A methionine sits on the strand that this target, a Roadblock/LC7 domain protein from Boseongicola, offers to a 65-residue minibinder. The starting design pairs a strand of its own with that one, lays a helix over the methionine, and rests its sheet against a nearby target helix. All structures and binding effects here are computed estimates that experiments would have to confirm.

Target sequence: MDVTKALDQFRADVEGCDLAAFADLNTSMILCVSASTRHAQEELDALTETAAAVLDGAISEGAQSLIGGEKAQTAITMTPVDVRVYLRASPAKSEALICLCSPDADMAKIVARGSATLASIMAEG

Starting binder: MEELLSRLLKQAQALAKALRDNDELIVFLPEDEEEERILVVGKKKGDTYYVITFKDDEVRIEEIR

Computed backbone of the complex, before any changes:
């Protein structure tokens, strides 16, 4: 209940985020989801696989070598039709928050509130 | 810090609105709060990647590959 409540509260706090999922990047598994509409399991699986590829893949490795960081902590995918935000719990953890949002969403707010939500979820474990 | 990040993300979002159907931007935020840039990677044919730095209203573009 606490994870689901945290995700529900996150979506209520931010505007334009139709889905928030707590996932494990290593297994590509959704552990909990809060969404305004139903999503097929195949859609959720693809979203999680994309999050792992973005945060841990070759593009992330190349980008991080330019700024001297570890694995990517935060990534955002932007298209004309949506914004997706990917937040890793910490550099050593495989847990992540995945958000599917409108193309007009306030990304800075989503990152700030999502980070706080993820920290809260991780603290209860 | 949040105002700077919001401005940088809005600039990246403006770039994203000009994309064609199969293109996307991937934005990586810095872990270090003192870092004043974001990394923007454009995905397009040929797997060319770019780093676009927005700092002090200036834009720098570097090719990763």

Every change is in the binder and is made on the running best, which begins as the starting design.

## Trial 1: L9Y, E24D, E31N

What happens when L9Y, E24D and E31N arrive together? Predicted affinity falls sharply, and no reliable bound structure emerges. Binder L9 had nestled against target I76, M107 and A108, E24 had grazed M78 and T79, and E31 had sat near the target's like-charged E70. Removing that charge looks sensible, but its effect cannot be separated from the others.

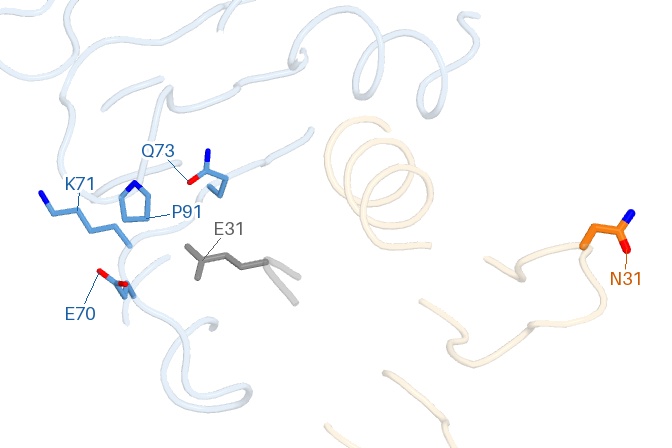
E31N is overlaid on the earlier pose near target E70, K71 and Q73, with the old side chain gray, the new one orange and target residues blue. The close-ups each come from a single predicted structure, whose polar contacts are dashed; the description keeps to bonds found in a majority of the models.

## Trial 2: L29F

How does L29F fare in the loop after the binder's first strand? It is computed to be strongly unfavorable, leaving no dependable pose. The leucine makes a backbone hydrogen bond with target T74 and rests against T74 and V111. A rigid aromatic ring may be too bulky for that space.

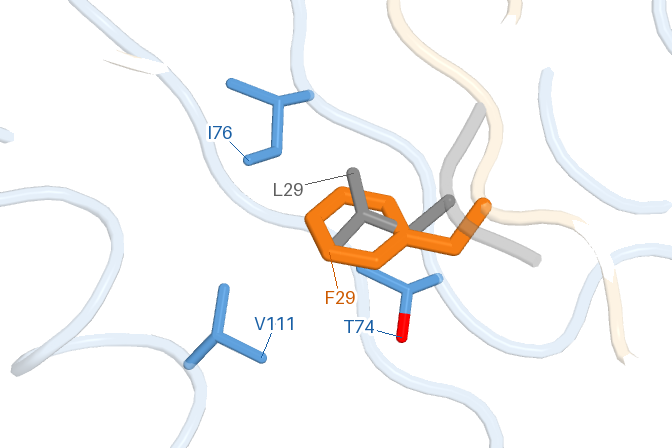
L29F is shown beside target T74, I76 and V111.

## Trial 3: L29Q

What about L29Q at the same spot? This variant is predicted to bind much more weakly, and its placement is uncertain. Glutamine is flexible, but would bring a polar amide toward the target's nonpolar V111. Together, the two substitutions suggest that both shape and hydrophobicity matter here.

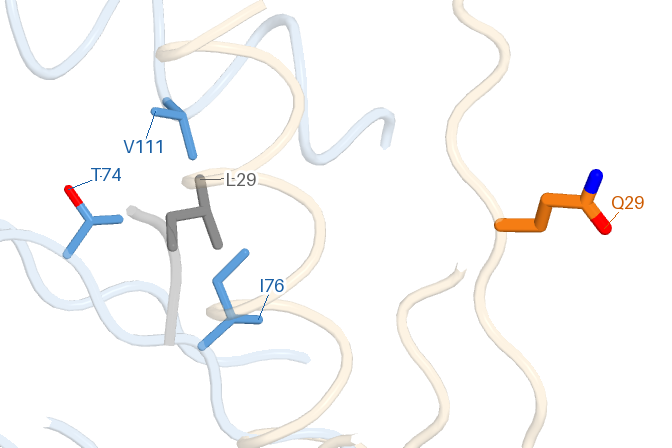
L29Q is overlaid on the earlier pose near target T74, I76 and V111.

## Trial 4: E24Q

Does E24Q, on the binder's first strand, make a difference? Predicted affinity is essentially unchanged, so the starting design stays. The glutamate only brushes target M78 and T79, and the glutamine does likewise while also reaching T77. The charge seems dispensable at so light a contact.

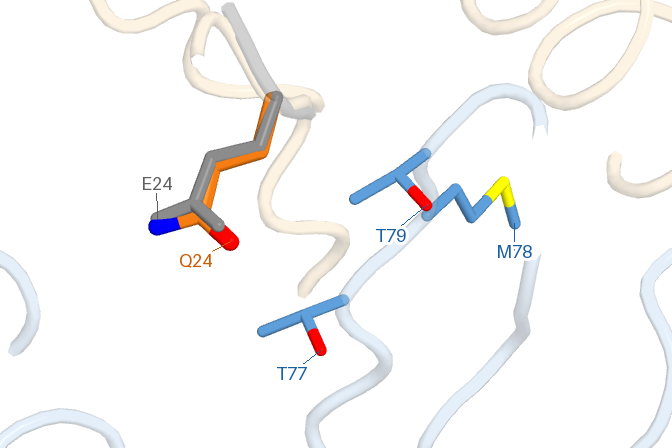
E24Q is shown next to target T77, M78 and T79.

## Trial 5: E24W, E31R, V41Y

What do E24W, E31R and V41Y do? The set is computed to be unfavorable, with no trustworthy complex. Arginine at 31 could in principle attract target E70, though K71 is next door. Meanwhile, large rings replace the lightly touching E24 and the compact V41, which lay against target I59. Crowding is possible, but no single cause is isolated.

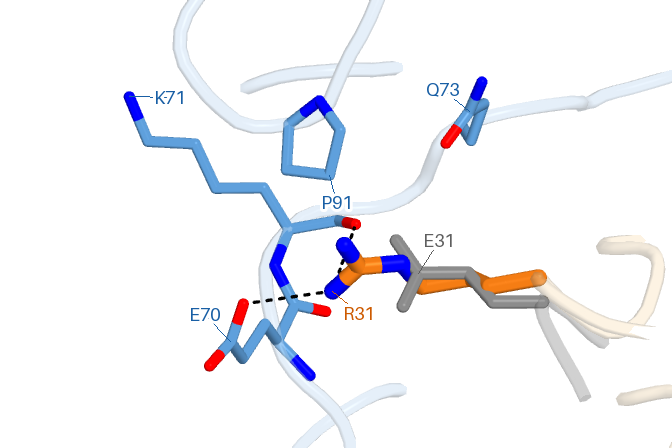
E31R is shown near target E70, K71 and Q73.

## Trial 6: K17E, E24I, F28E

Where do K17E, E24I and F28E lead? Predicted affinity drops steeply, and the binder finds no convincing position. Binder F28 had filled a mostly nonpolar pocket of target V54, I59, S60, A63, A72 and A75, where burying a carboxylate should be costly. K17E also removes the positive partner of a salt bridge with target D104. Either could contribute, and E24I's part is unknown.

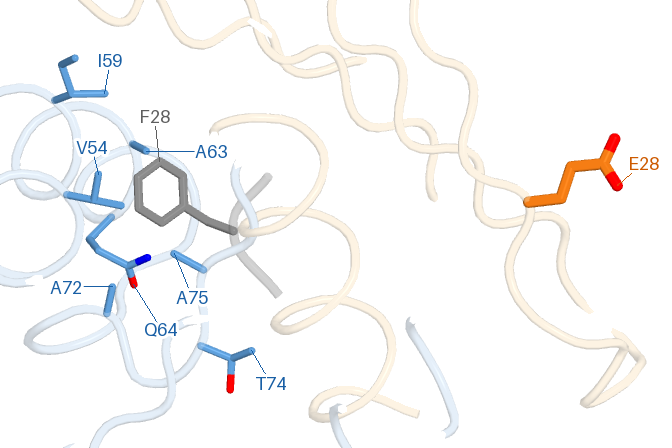
F28E is overlaid on the earlier pose among target V54, I59, A63, A72 and A75.

## Trial 7: A12G, Q13E, E24H

How does the design respond to A12G, Q13E and E24H? It is predicted to bind far more weakly, without a settled pose. Binder A12 had touched target M78, while Q13 lay against M107 and hydrogen-bonded to the P103 backbone. Glycine may loosen the helix, and glutamate lacks the amide's hydrogen-bond donor, though the accompanying E24H may also matter.

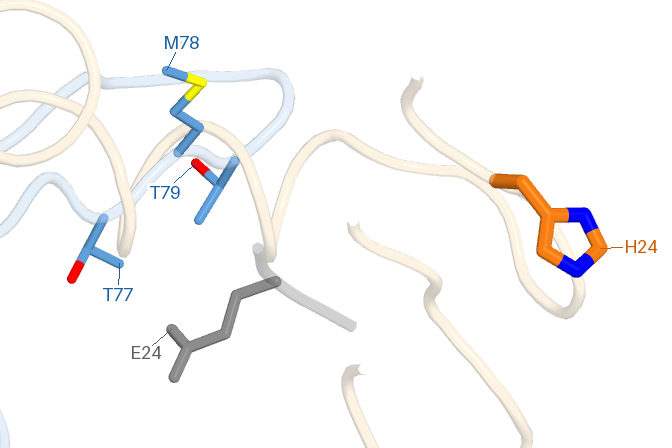
E24H is overlaid on the earlier pose beside target T77, M78 and T79.

## Trial 8: L9Y, A12P, A16T

What follows from L9Y, A12P and A16T in the binder's helices? Predicted affinity rises, and this becomes the running best. Y9 only skims target D104, A105 and M107, and positions 12 and 16 let go of M78. Binder Q13 and K17 lose their partners too. In exchange, binder L15 and L19 settle onto target M78, and L5 onto I76. Proline may reshape the helices so that these leucines cover the nonpolar patch, but the gain belongs to the trio.

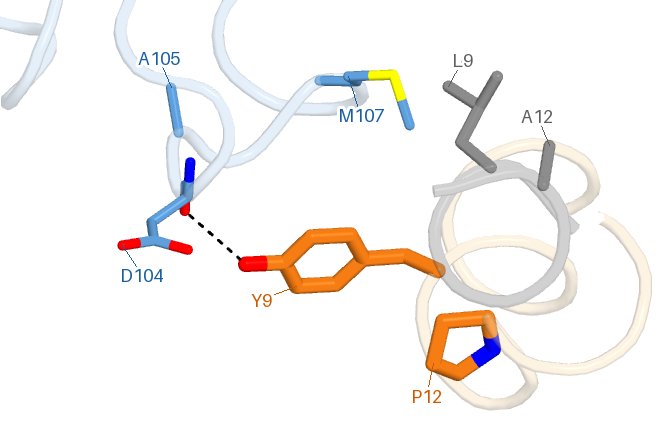
L9Y and A12P are shown near target D104, A105 and M107, with the old binder laid onto the new pose.

## Trial 9: L5V, S6G, L25F

What is the effect of L5V, S6G and L25F? They are computed to be unfavorable. Binder L5 had reached target I76, A108 and V111, whereas the shorter valine meets M107 and A108. G6 gives up a faint touch on A108, and F25 keeps the backbone bond to M78. Binder L15 and L19 slip off M78, so poorer coverage of the patch may outweigh small gains elsewhere.

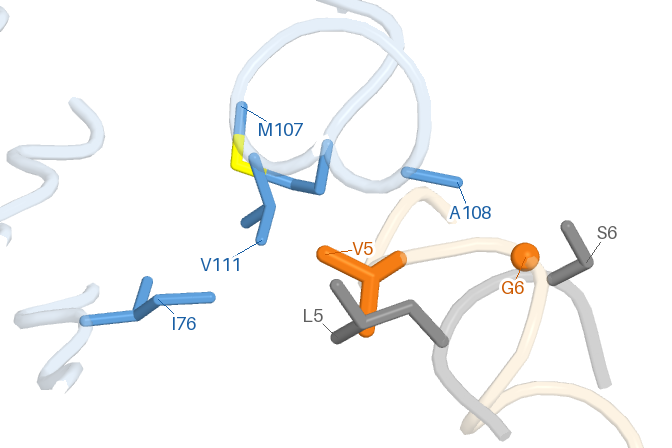
L5V and S6G are shown near target I76, M107, A108 and V111.

## Trial 10: E2N, Y9L, E31P

How do E2N, Y9L and E31P turn out? The design is predicted to bind much more tightly and takes over as the running best. The restored L9 lies against target M107 and A108, which tyrosine covered poorly. P31 trades a hydrogen bond to the target's Q73 backbone for contact with E70, K71 and A72, while N2, like E2, touches only lightly. Better helix packing and a stiffer, uncharged loop residue could both help.

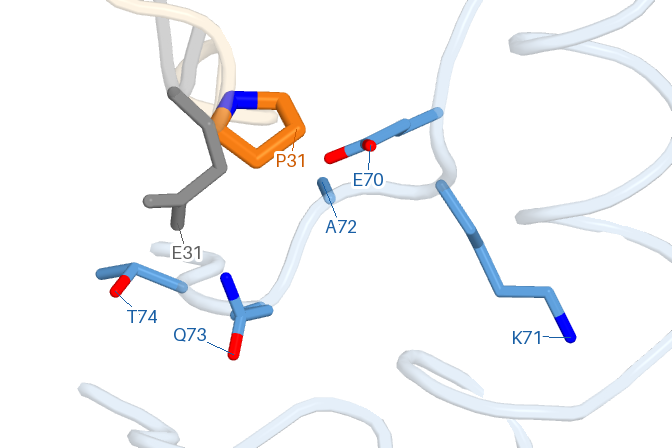
E31P is shown against target E70, K71, A72 and Q73.

## Trial 11: D23A, F28Y, E35R

What comes of D23A, F28Y and E35R? Predicted affinity falls a long way, and no credible arrangement is found. Binder D23 had just grazed target M78, T79 and P80, and E35 had no lasting contact. Tyrosine adds a hydroxyl to the ring in the V54 pocket, but this combination cannot show whether that is responsible.

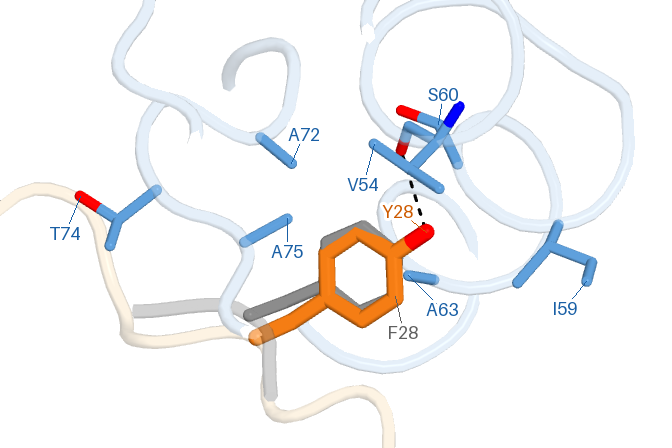
F28Y is shown among target V54, I59, S60, A63, A72 and A75.

## Trial 12: L39V

What does L39V do on the binder's second strand? It is computed to be favorable and is carried into the running best. Valine keeps leucine's contacts with target A63 and I67 and adds L66. Binder K43 and D47 now reach target I59, and V51 meets L66. A smaller side chain well suited to strands probably lets the sheet sit more snugly against the target helix.

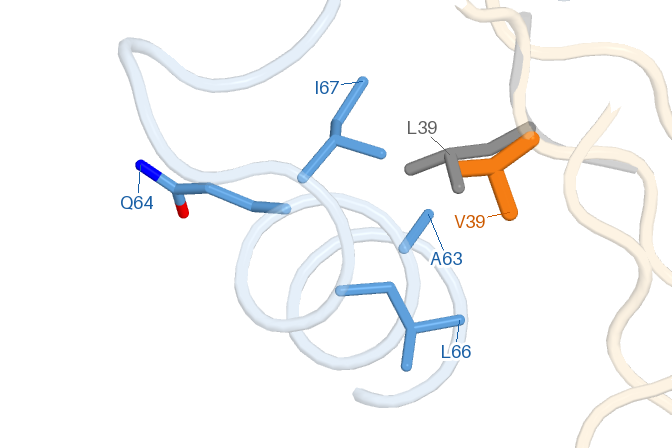
L39V is shown facing target A63, L66 and I67.

## Trial 13: L5I, F28Y, V51I

How do L5I, F28Y and V51I work together? The variant is predicted to bind much more weakly. Y28 keeps the pocket contacts and adds a hydrogen bond to the target's V54 backbone. However, I5 exchanges target I76 for V111, and I51 barely reaches L66. Binder P31 leaves target E70 and K71, and R37 loses its bond to the I67 backbone. The new hydrogen bond apparently cannot offset these losses.

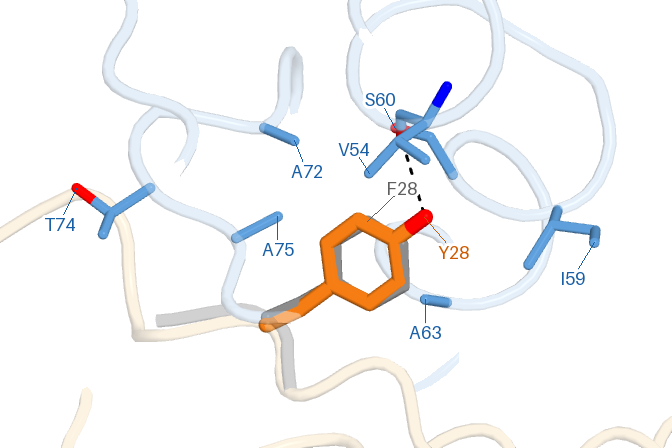
F28Y is shown with target V54, I59, S60, A63, A72 and A75.

## Trial 14: F28Y, L29I, V51I

And if F28Y and V51I come with L29I instead? Predicted affinity holds about level, and the running best stays. Y28 again bonds to target V54, I51 again only grazes L66, and I29 keeps T74 but loses V111. Tyrosine can thus be accommodated. The contrast with trial 13 casts suspicion on L5I, although L29I could be compensating here.

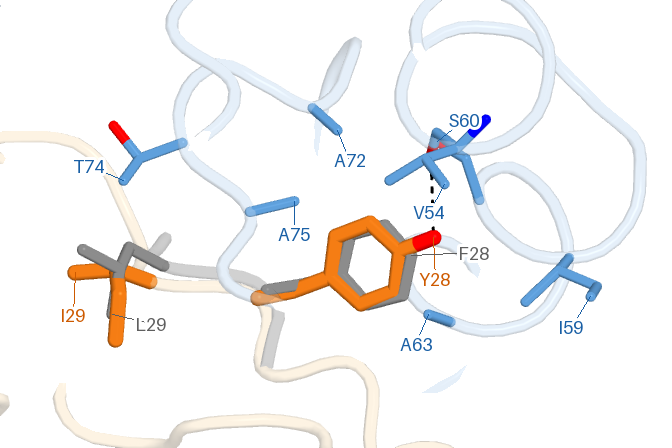
F28Y and L29I are shown near target V54, I59, A63, T74 and A75.

## Trial 15: T16A, L29I, T48P

What results from T16A, L29I and T48P? This set is computed to be strongly unfavorable. I29 again holds target T74 and loses V111, while positions 16 and 48 make no stable target contact before or after. Since L29I was tolerated in trial 14, the contacts explain little. Proline may disturb the binder's third strand by removing a backbone hydrogen-bond donor.

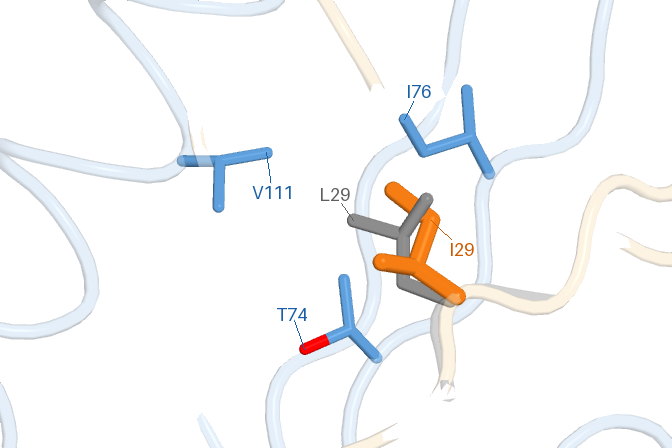
L29I is shown beside target T74, I76 and V111.

## Trial 16: P12V, E35R, V51I

What do P12V, E35R and V51I bring? Predicted affinity falls markedly. V12 gains target M78, R35 hydrogen-bonds to the backbone of I67 where E35 simply touched that residue, and I51 stays on L66. Binder Q13 regains target P103, but L5 loses I76 and A108. This partly reverses the rearrangement of trial 8, hinting that proline supports a better helix placement, though it is never tested alone.

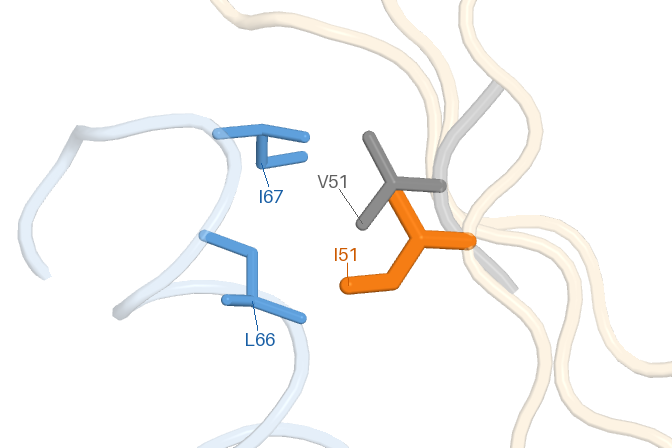
V51I is shown next to target L66 and I67.

## What the target wants

The best design overall comes from trial 12. It carries E2N, A12P, A16T, E31P and L39V, and is predicted to bind far more tightly than the start, with a confidently modelled interface.

Final binder: MNELLSRLLKQPQALTKALRDNDELIVFLPPDEEEERIVVVGKKKGDTYYVITFKDDEVRIEEIR

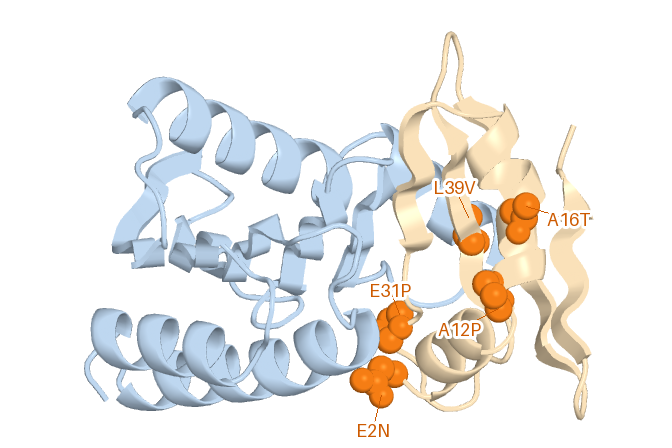
The final complex shows the target in pale blue and the binder in pale orange, with side chains that differ from the start as orange spheres.

The predictions favor a paired strand, with the backbones of binder L25, V27 and L29 bonded to target M78, I76 and T74. Binder position 28 suits an aromatic ring in the pocket around target V54, I59 and A63, and position 29 suits leucine against T74 and V111. Leucines at binder 5, 9 and 15 cover target I76, M78, M107 and A108, while compact valines at 39, 41 and 51 meet the helix bearing I59, A63, L66 and I67. Prolines at binder 12 and 31 are favored as parts of combinations, and position 24 accepts glutamate or glutamine.

The clearest things to avoid, by these predictions, are phenylalanine and glutamine at binder 29. Evidence from combined changes also argues against charge at 28, beta-branched residues at 5 and proline at 48, and against gaining a hydrogen bond at the expense of nonpolar packing.